A nanobody against bacterial D-ribose pyranase, edit by edit

The starting design is a 113-residue nanobody (VHH) that sits against a helix of bacterial D-ribose pyranase and the loop that follows it. All structures and outcomes here are computed predictions, plausible but not checked by measurement.

Target sequence: MKEVGMLNAEISYAISRLGHMDEIIICDAGFPIPLGVKTIDISLAPNKPTLVEVLSELLKYFSVERAILADETRKLNPTRFNDIIGLFDKSVEVETISHAELKQRSRSVKAVVRTGDFTAYSNVLLVSGAGSRWYVEER

Starting design: EVQLVESGGGVVQPGGSLRLSCVASRITVSTYGWAWYRQTPGNQRDWLATIRKGGKTEYADSVKGRFTVSRDNAKNTVYLQMNSLRPEDTALYYCRDTLYGYWGQGTLVTVSS

Predicted structure:
Amino acid sequence: MKEVGMLNAEISYAISRLGHMDEIIICDAGFPIPLGVKTIDISLAPNKPTLVEVLSELLKYFSVERAILADETRKLNPTRFNDIIGLFDKSVEVETISHAELKQRSRSVKAVVRTGDFTAYSNVLLVSGAGSRWYVEER
Amino acid sequence: EVQLVESGGGVVQPGGSLRLSCVASRITVSTYGWAWYRQTPGNQRDWLATIRKGGKTEYADSVKGRFTVSRDNAKNTVYLQMNSLRPEDTALYYCRDTLYGYWGQGTLVTVSS
């Protein structure tokens, strides 16, 4: 049986299809996911799993160049905001937009992963980027 | 059981310096981010500084330029270097891991003459 790597088959499939600049959202239990967007619902119970648990595992398996959070997360839940940004490598750019704009952007992402997280505004948009294995031929 | 133990607090004069330590057990400091907070009685904990998984640091405006967060992976320890201390820096100081959300017990810093 599979004993290593990303065990969730739907998440594995979704991240395998992400090209450069493609977007995926990891969301809290209440985020309004648009109709027609691929939804991977892994919520089990309140705060199971949390967003930070899912995000930490996910970041082992694909390279992110930019993370986008809501302004409301930084203002209203600064502990959660700082927990999320603490998971990113130094090369990852972090920016914020309004929660309304994040909802609008969710219409065009490749997938949304729903967690059980009950902490308000616990949502992050991840922009897929080239990791350190990509190269330009030296001359 | 995961434990975070802060130390290095004490009484210091205005303009002085202190170095706080947060020793982690049963979790590895290098694998995710860590933050420092402080709290005065009757108030919420205020975020001060974060060191991200990759080592990038972030600071609250109130401490930027005076406080420096760092870590020593060999000692499984996170530090907060506090310089140019002011009476308003008097508080109970906590470290927090960003993944599991554990808090330490806190270490008291008093800035007074």

Residues are numbered sequentially along each chain, not by an antibody scheme. The binder's framework residues Y37 and W47 rest on target T79 and N82, respectively. In CDR3, R96 lies against target T79 and forms a salt bridge with D83, T98 meets target D83 and G86, and L99 touches target L87.

The backbones of binder G33 in CDR1 and K53 in CDR2 both hydrogen-bond to the backbone of target G86, and K53 also touches target L87. Elsewhere in CDR2, R52 lies on target I85 and hydrogen-bonds to the backbone of V92, while K56 leans on target K90. Each step edits the working design, meaning the best so far, and is compared with it.

Step 1. If T98->M were adopted, would it be worth keeping?

Prediction: No, modelled binding declines sharply. Threonine at this CDR3 position fits against target D83 and G86, whereas the methionine variant finds no reliable placement. Because glycine has no side chain, a partner can come very close to the helix here, and a long methionine may prevent that approach. T98 stays.

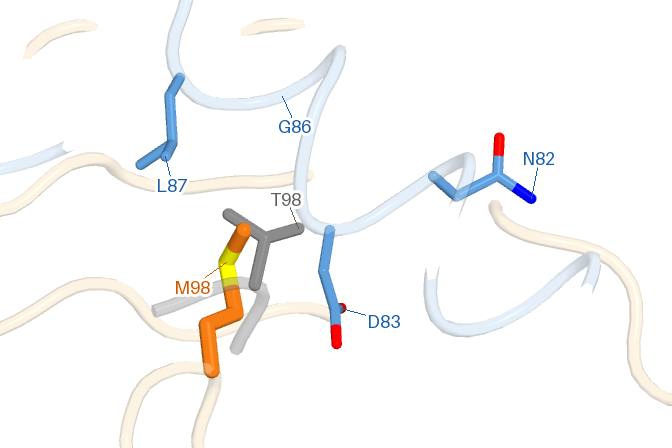
T98->M, with the old side chain in gray, the new one in orange, and target N82, D83, G86 and L87 in blue. The close-ups each come from a single predicted structure, whose polar contacts are dashed; a bond that most other predictions lack is treated as absent in the text.

Step 2. Do Y32->N and R96->Y leave the binder's affinity intact?

Prediction: No, expected affinity drops steeply, and the arrangement of the complex becomes uncertain. Binder Y32 in CDR1 only grazes target G86, but R96 in CDR3 pairs its positive charge with target D83. Neutral tyrosine cannot make that salt bridge, a plausible cause, although the two edits are not separated. Neither is kept.

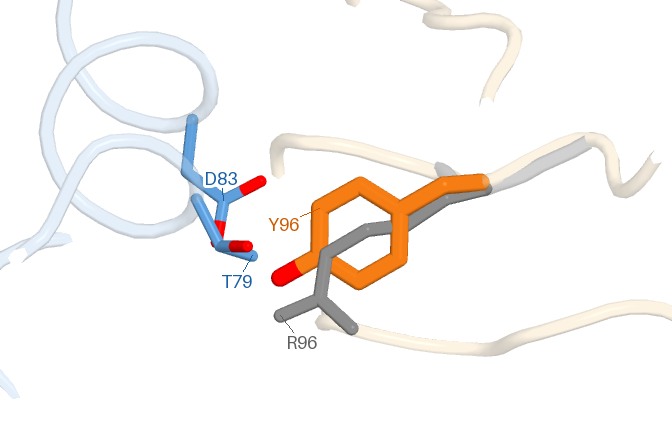
R96->Y near target T79 and D83, with the variant laid onto the earlier design's pose.

Step 3. Would leaving out K56->G mean missing a better binder?

Prediction: Yes, it is expected to bind better. The CDR2 lysine lies against target K90, putting two positive side chains together, while glycine makes only a glancing contact. Relief of charge repulsion is a reasonable explanation, and glycine's backbone freedom may also suit the loop. G56 joins the working design.

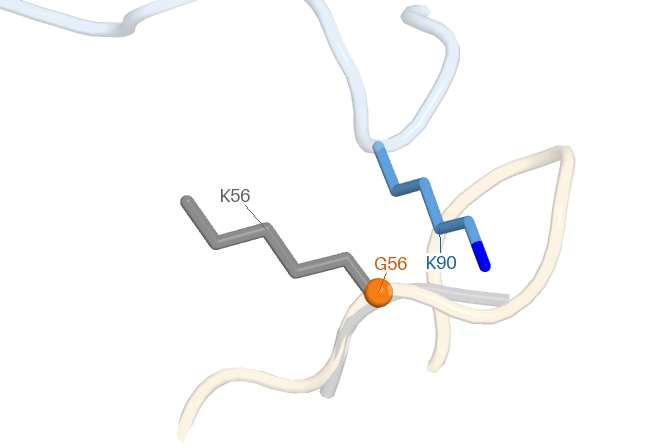
K56->G beside target K90.

Step 4. What are R52->W and G56->P likely to do to binding?

Prediction: Likely diminish it greatly, leaving no dependable docking arrangement. Binder R52 rests on target I85 and now hydrogen-bonds to the backbones of F88, D89 and V92. Tryptophan cannot reproduce that spread of donors, and proline would restrict CDR2 where glycine brushes target K90. Either change could be responsible, and both are discarded.

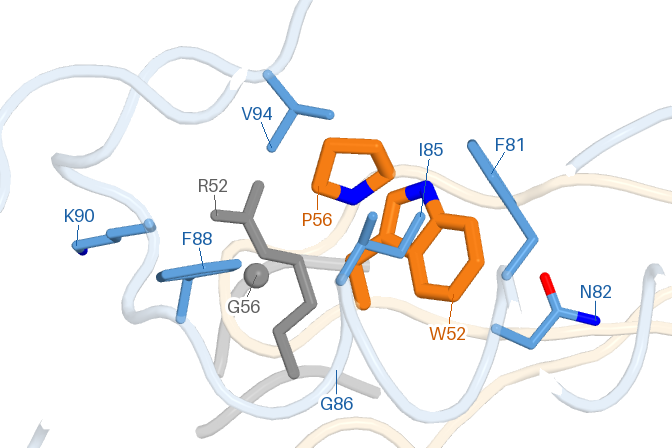
R52->W and G56->P among target residues including I85, F88 and K90.

Step 5. Were the binder to carry G33->S and E58->Y, how would it fare?

Prediction: Likely far worse than the working design, with no convincing fit to the target. Binder G33 bonds backbone to backbone with target G86, so even serine might crowd the junction. E58 in CDR2 only skims target I85, but tyrosine adds bulk and removes a charge. Their separate effects are unknown, and neither edit goes forward.

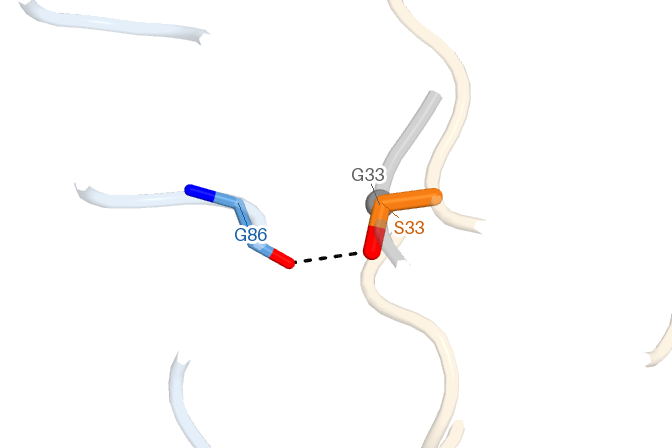
G33->S beside target G86.

Step 6. If R52->K and E58->L were adopted, would they be worth keeping?

Prediction: No, computed binding declines severely, and the binder has no settled position. Lysine preserves the charge of binder R52, but lacks the broad guanidinium group that can reach several target backbone oxygens at once. That may matter, though the leucine replacing E58 near target I85 could also contribute. The working design is unchanged.

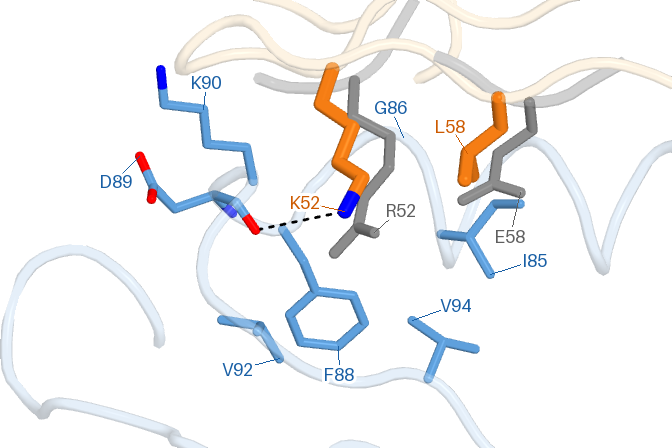
R52->K and E58->L with target residues including I85, F88, D89 and V92.

Step 7. Do T31->R and G56->K leave affinity intact?

Prediction: No, modelled affinity drops. Position 31 in CDR1 makes no consistent target contact before or after. The restored lysine again presses on target K90, and binder R52 gains contact with target G86 while binder G33 loses its hydrogen bond there. This fits the repulsion suggested in step 3, without ruling out an effect of R31. Both edits are set aside.

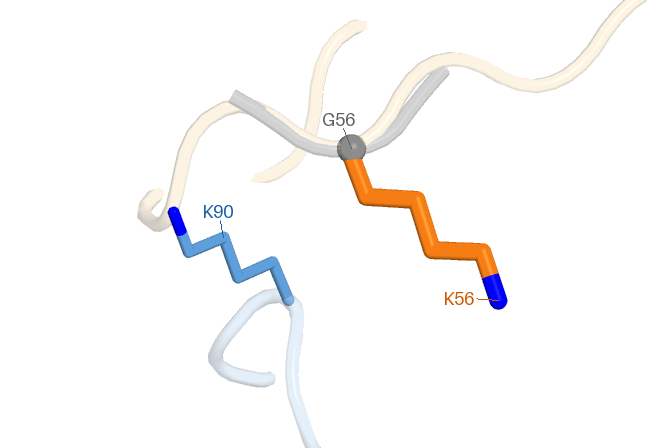
G56->K next to target K90.

Step 8. Would passing over G56->Q with R96->K mean missing a better binder?

Prediction: No, binding is expected to decline heavily, and no trustworthy complex emerges. Lysine could in principle pair with target D83, but it may not match the reach of binder R96 or its fit against target T79. Glutamine meanwhile puts a side chain back near target K90. The loss cannot be assigned to one edit, and G56 and R96 remain.

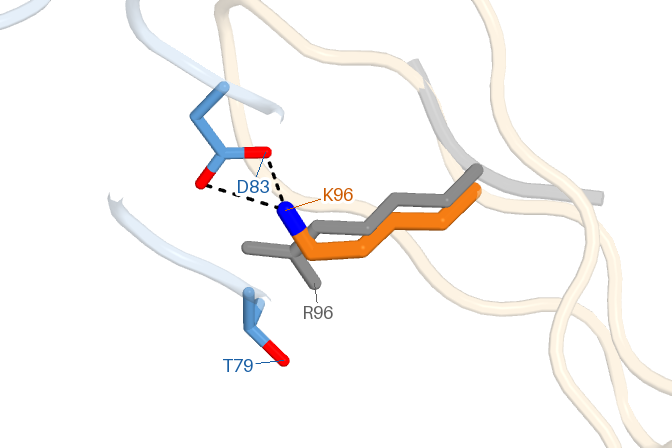
R96->K with target T79 and D83.

Step 9. What are R96->T and T98->N likely to do to binding?

Prediction: Likely diminish it a great deal, with the binder no longer reliably placed. Both CDR3 positions contact target D83 in the working design. A short, neutral threonine cannot supply the salt bridge, and asparagine brings a larger polar group close to target G86. Both changes may hurt, and neither is retained.

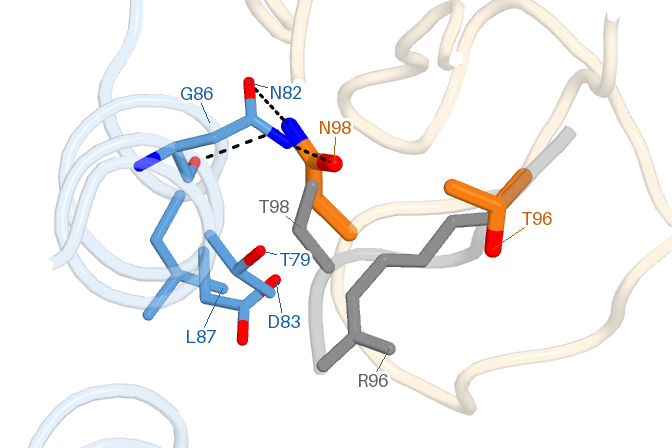
R96->T and T98->N facing target T79, N82, D83, G86 and L87.

Step 10. Were the binder to carry T98->S, how would it fare?

Prediction: Likely far better than the working design. Serine keeps threonine's hydroxyl but lacks its methyl branch. It still sits on target D83 and G86, and now touches L87 as well. Together with step 1, this suggests a tight space where a smaller side chain lets CDR3 settle against the helix. S98 is carried forward alongside G56.

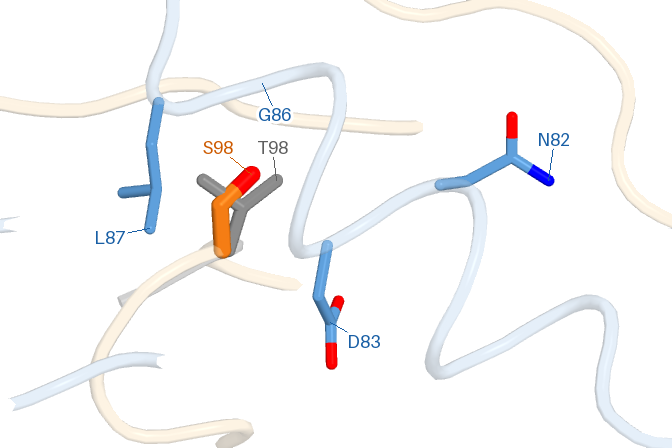
T98->S against target N82, D83, G86 and L87.

Step 11. If R52->L were adopted, would it be worth keeping?

Prediction: No, modelled binding declines. In the working design, binder R52 touches target I85 and hydrogen-bonds to the backbones of D89 and V92. Leucine nestles against target I85, G86 and K90, and the backbone of binder T57 gains a hydrogen bond to K90. These additions apparently do not make up for arginine's lost bonds, so R52 stays.

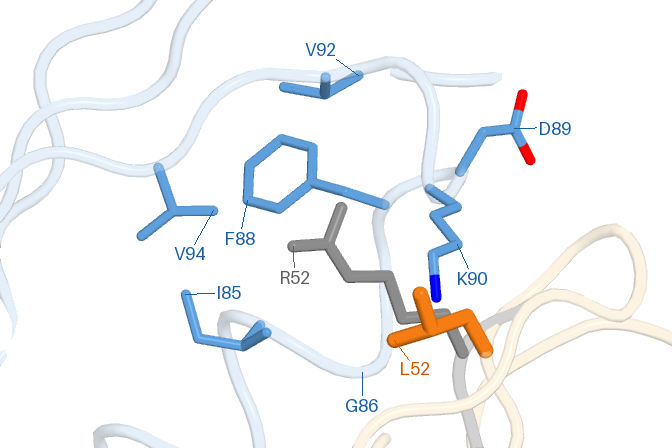
R52->L with target residues including I85, G86, D89, K90 and V92.

Step 12. Does S98->L leave affinity intact?

Prediction: No, computed affinity falls sharply. Serine's close fit to target D83, G86 and L87 gives way to a complex too uncertain to interpret. Leucine might seem a natural partner for target L87, but like methionine it is probably too large for this spot. S98 is retained.

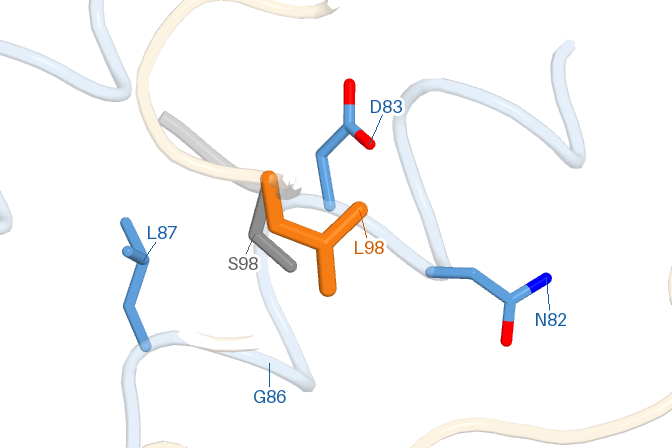
S98->L near target N82, D83, G86 and L87, with the variant superimposed on the earlier design's pose.

Step 13. Would skipping R52->G mean missing a better binder?

Prediction: No, expected binding is much weaker. Glycine only brushes target G86 and F88, giving up both the contact with I85 and the hydrogen bonds to D89 and V92. Leucine at least covers target I85, which may explain its milder loss. The edit is dropped.

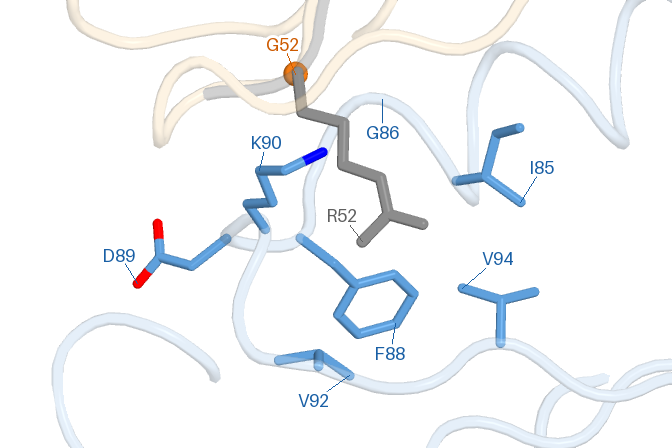
R52->G among target residues including I85, G86, F88, D89 and V92.

Step 14. What are R52->K and L99->G likely to do to binding?

Prediction: Likely diminish it severely. Lysine makes only faint contact with target I85, G86, F88 and V94, without arginine's hydrogen bonds. Binder L99 in CDR3 rests on target V52 and S56 in the working design, and glycine leaves just a trace of the V52 contact. Two patches thin out together, so neither edit takes sole blame. Neither is kept.

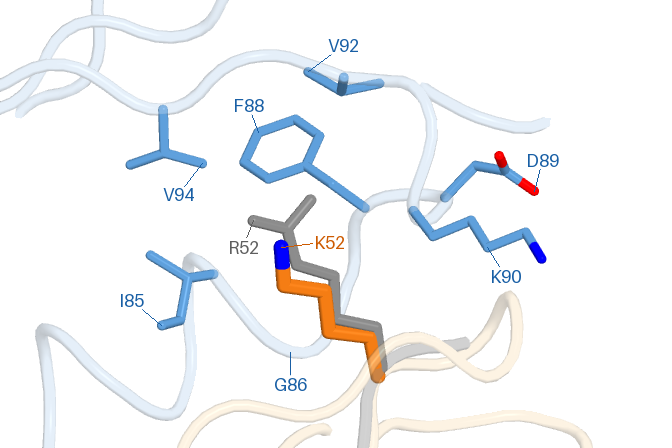
R52->K near target residues including I85, G86, F88 and V94.

Step 15. Were the binder to carry R52->S, how would it fare?

Prediction: Likely far worse than the working design. Serine sits against target G86 but loses the contacts with I85, D89 and V92. Its hydroxyl can donate a hydrogen bond, yet the side chain seems too short to reach the backbone that arginine engages. R52 remains.

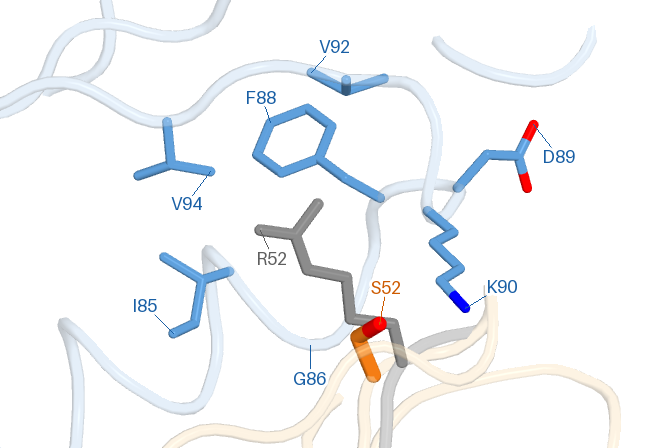
R52->S with target residues including I85, G86, D89 and V92.

Step 16. If G54->Q and L99->R were adopted, would they be worth keeping?

Prediction: Yes, modelled binding improves. In CDR2, G54 lightly touches target D89 and K90, and glutamine grazes only D89. In CDR3, arginine trades leucine's contacts with target V52 and S56 for contact with E53 and a hydrogen bond to S56. Binder Y32 also settles onto target S56 and L87, and binder K53 gains a backbone hydrogen bond with target F88.

A positive side chain plausibly suits the acidic target E53, but neither edit is tested alone, so the gain belongs to the pair. Both enter the working design.

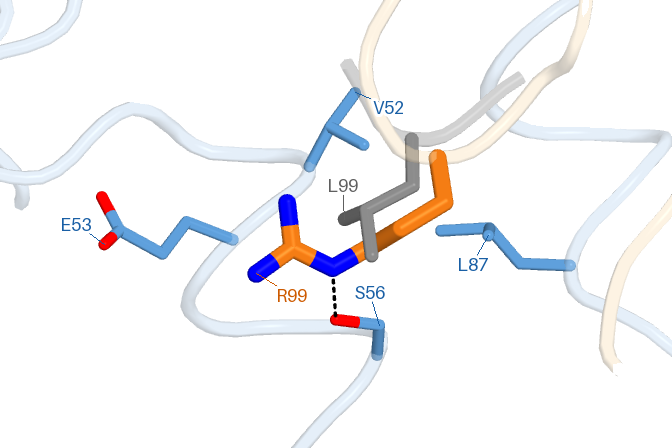
L99->R beside target V52, E53, S56 and L87.

Step 17. Do Y32->S and G33->T leave affinity intact?

Prediction: No, expected affinity drops steeply, and the binder's placement becomes unclear. Serine removes the CDR1 ring now lying on target S56 and L87, while threonine adds a branched side chain where the binder's backbone meets target G86. Lost packing, crowding or both could explain the result. Y32 and G33 stay.

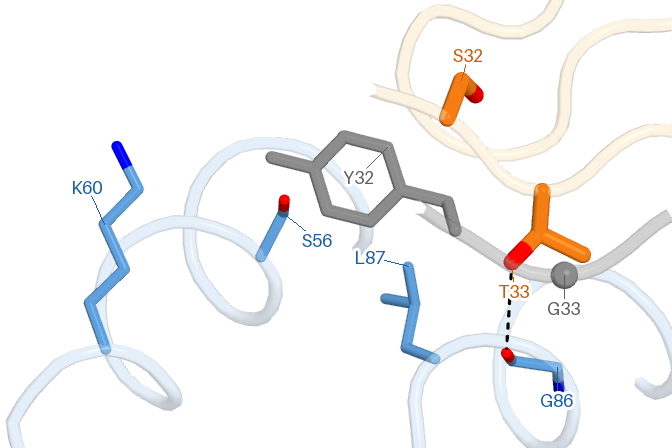
Y32->S and G33->T with target S56, K60, G86 and L87.

Step 18. Would omitting K53->T mean missing a better binder?

Prediction: No, it is expected to bind about the same. Threonine in CDR2 keeps the backbone hydrogen bond with target G86, but loses the one with F88 and lysine's packing against L87. Its side chain instead hydrogen-bonds to the backbones of target G86 and L87. The exchange appears roughly even, and the working design keeps K53.

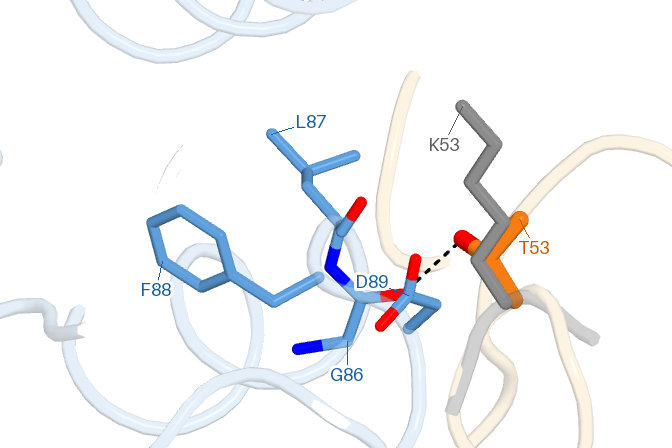
K53->T alongside target G86, L87, F88 and D89.

The best design overall carries G54->Q, K56->G, T98->S and L99->R. It is predicted to bind far better than the starting design, and its interface is modelled with confidence.

Final design: EVQLVESGGGVVQPGGSLRLSCVASRITVSTYGWAWYRQTPGNQRDWLATIRKQGGTEYADSVKGRFTVSRDNAKNTVYLQMNSLRPEDTALYYCRDSRYGYWGQGTLVTVSS

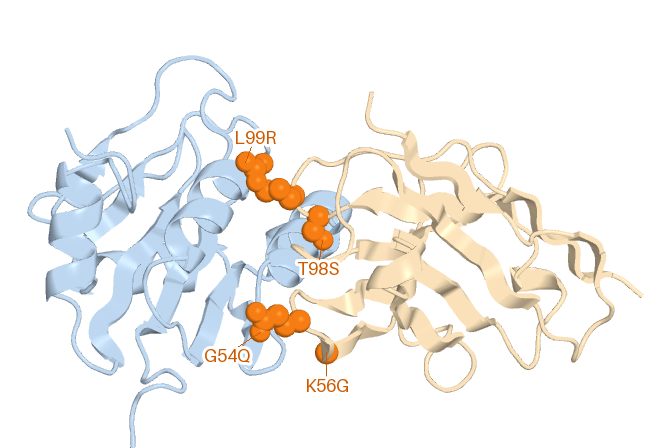
The whole final complex, with the target in pale blue, the binder in pale orange and the side chains that differ from the start as orange spheres.

The predictions favor a binder that lies close along the target's helix and loop from T79 to V92. Binder G33 and K53 bond to the backbone of target G86, while Y37, W47 and Y32 cover target T79, N82 and L87, respectively. At binder position 98, small serine is preferred to threonine, and bulky methionine or leucine should be avoided. Glycine is the safest choice at binder position 33, though its replacements appear only alongside other edits. Position 53 accepts lysine or threonine.

The predictions also favor arginine at binder position 52, where it both covers target I85 and bonds to the backbones of D89 and V92. Leucine, serine and glycine each fall short. Binder R96 opposite target D83, and R99 beside target E53 and S56, look well matched to their acidic neighbors, although that evidence comes from paired edits, with Q54 accompanying R99. Near target K90, glycine is favored over lysine at binder position 56. Overall, the modelled target rewards long, positive side chains where it offers acids or backbone oxygens, and small ones where space is tight or its own surface is positive.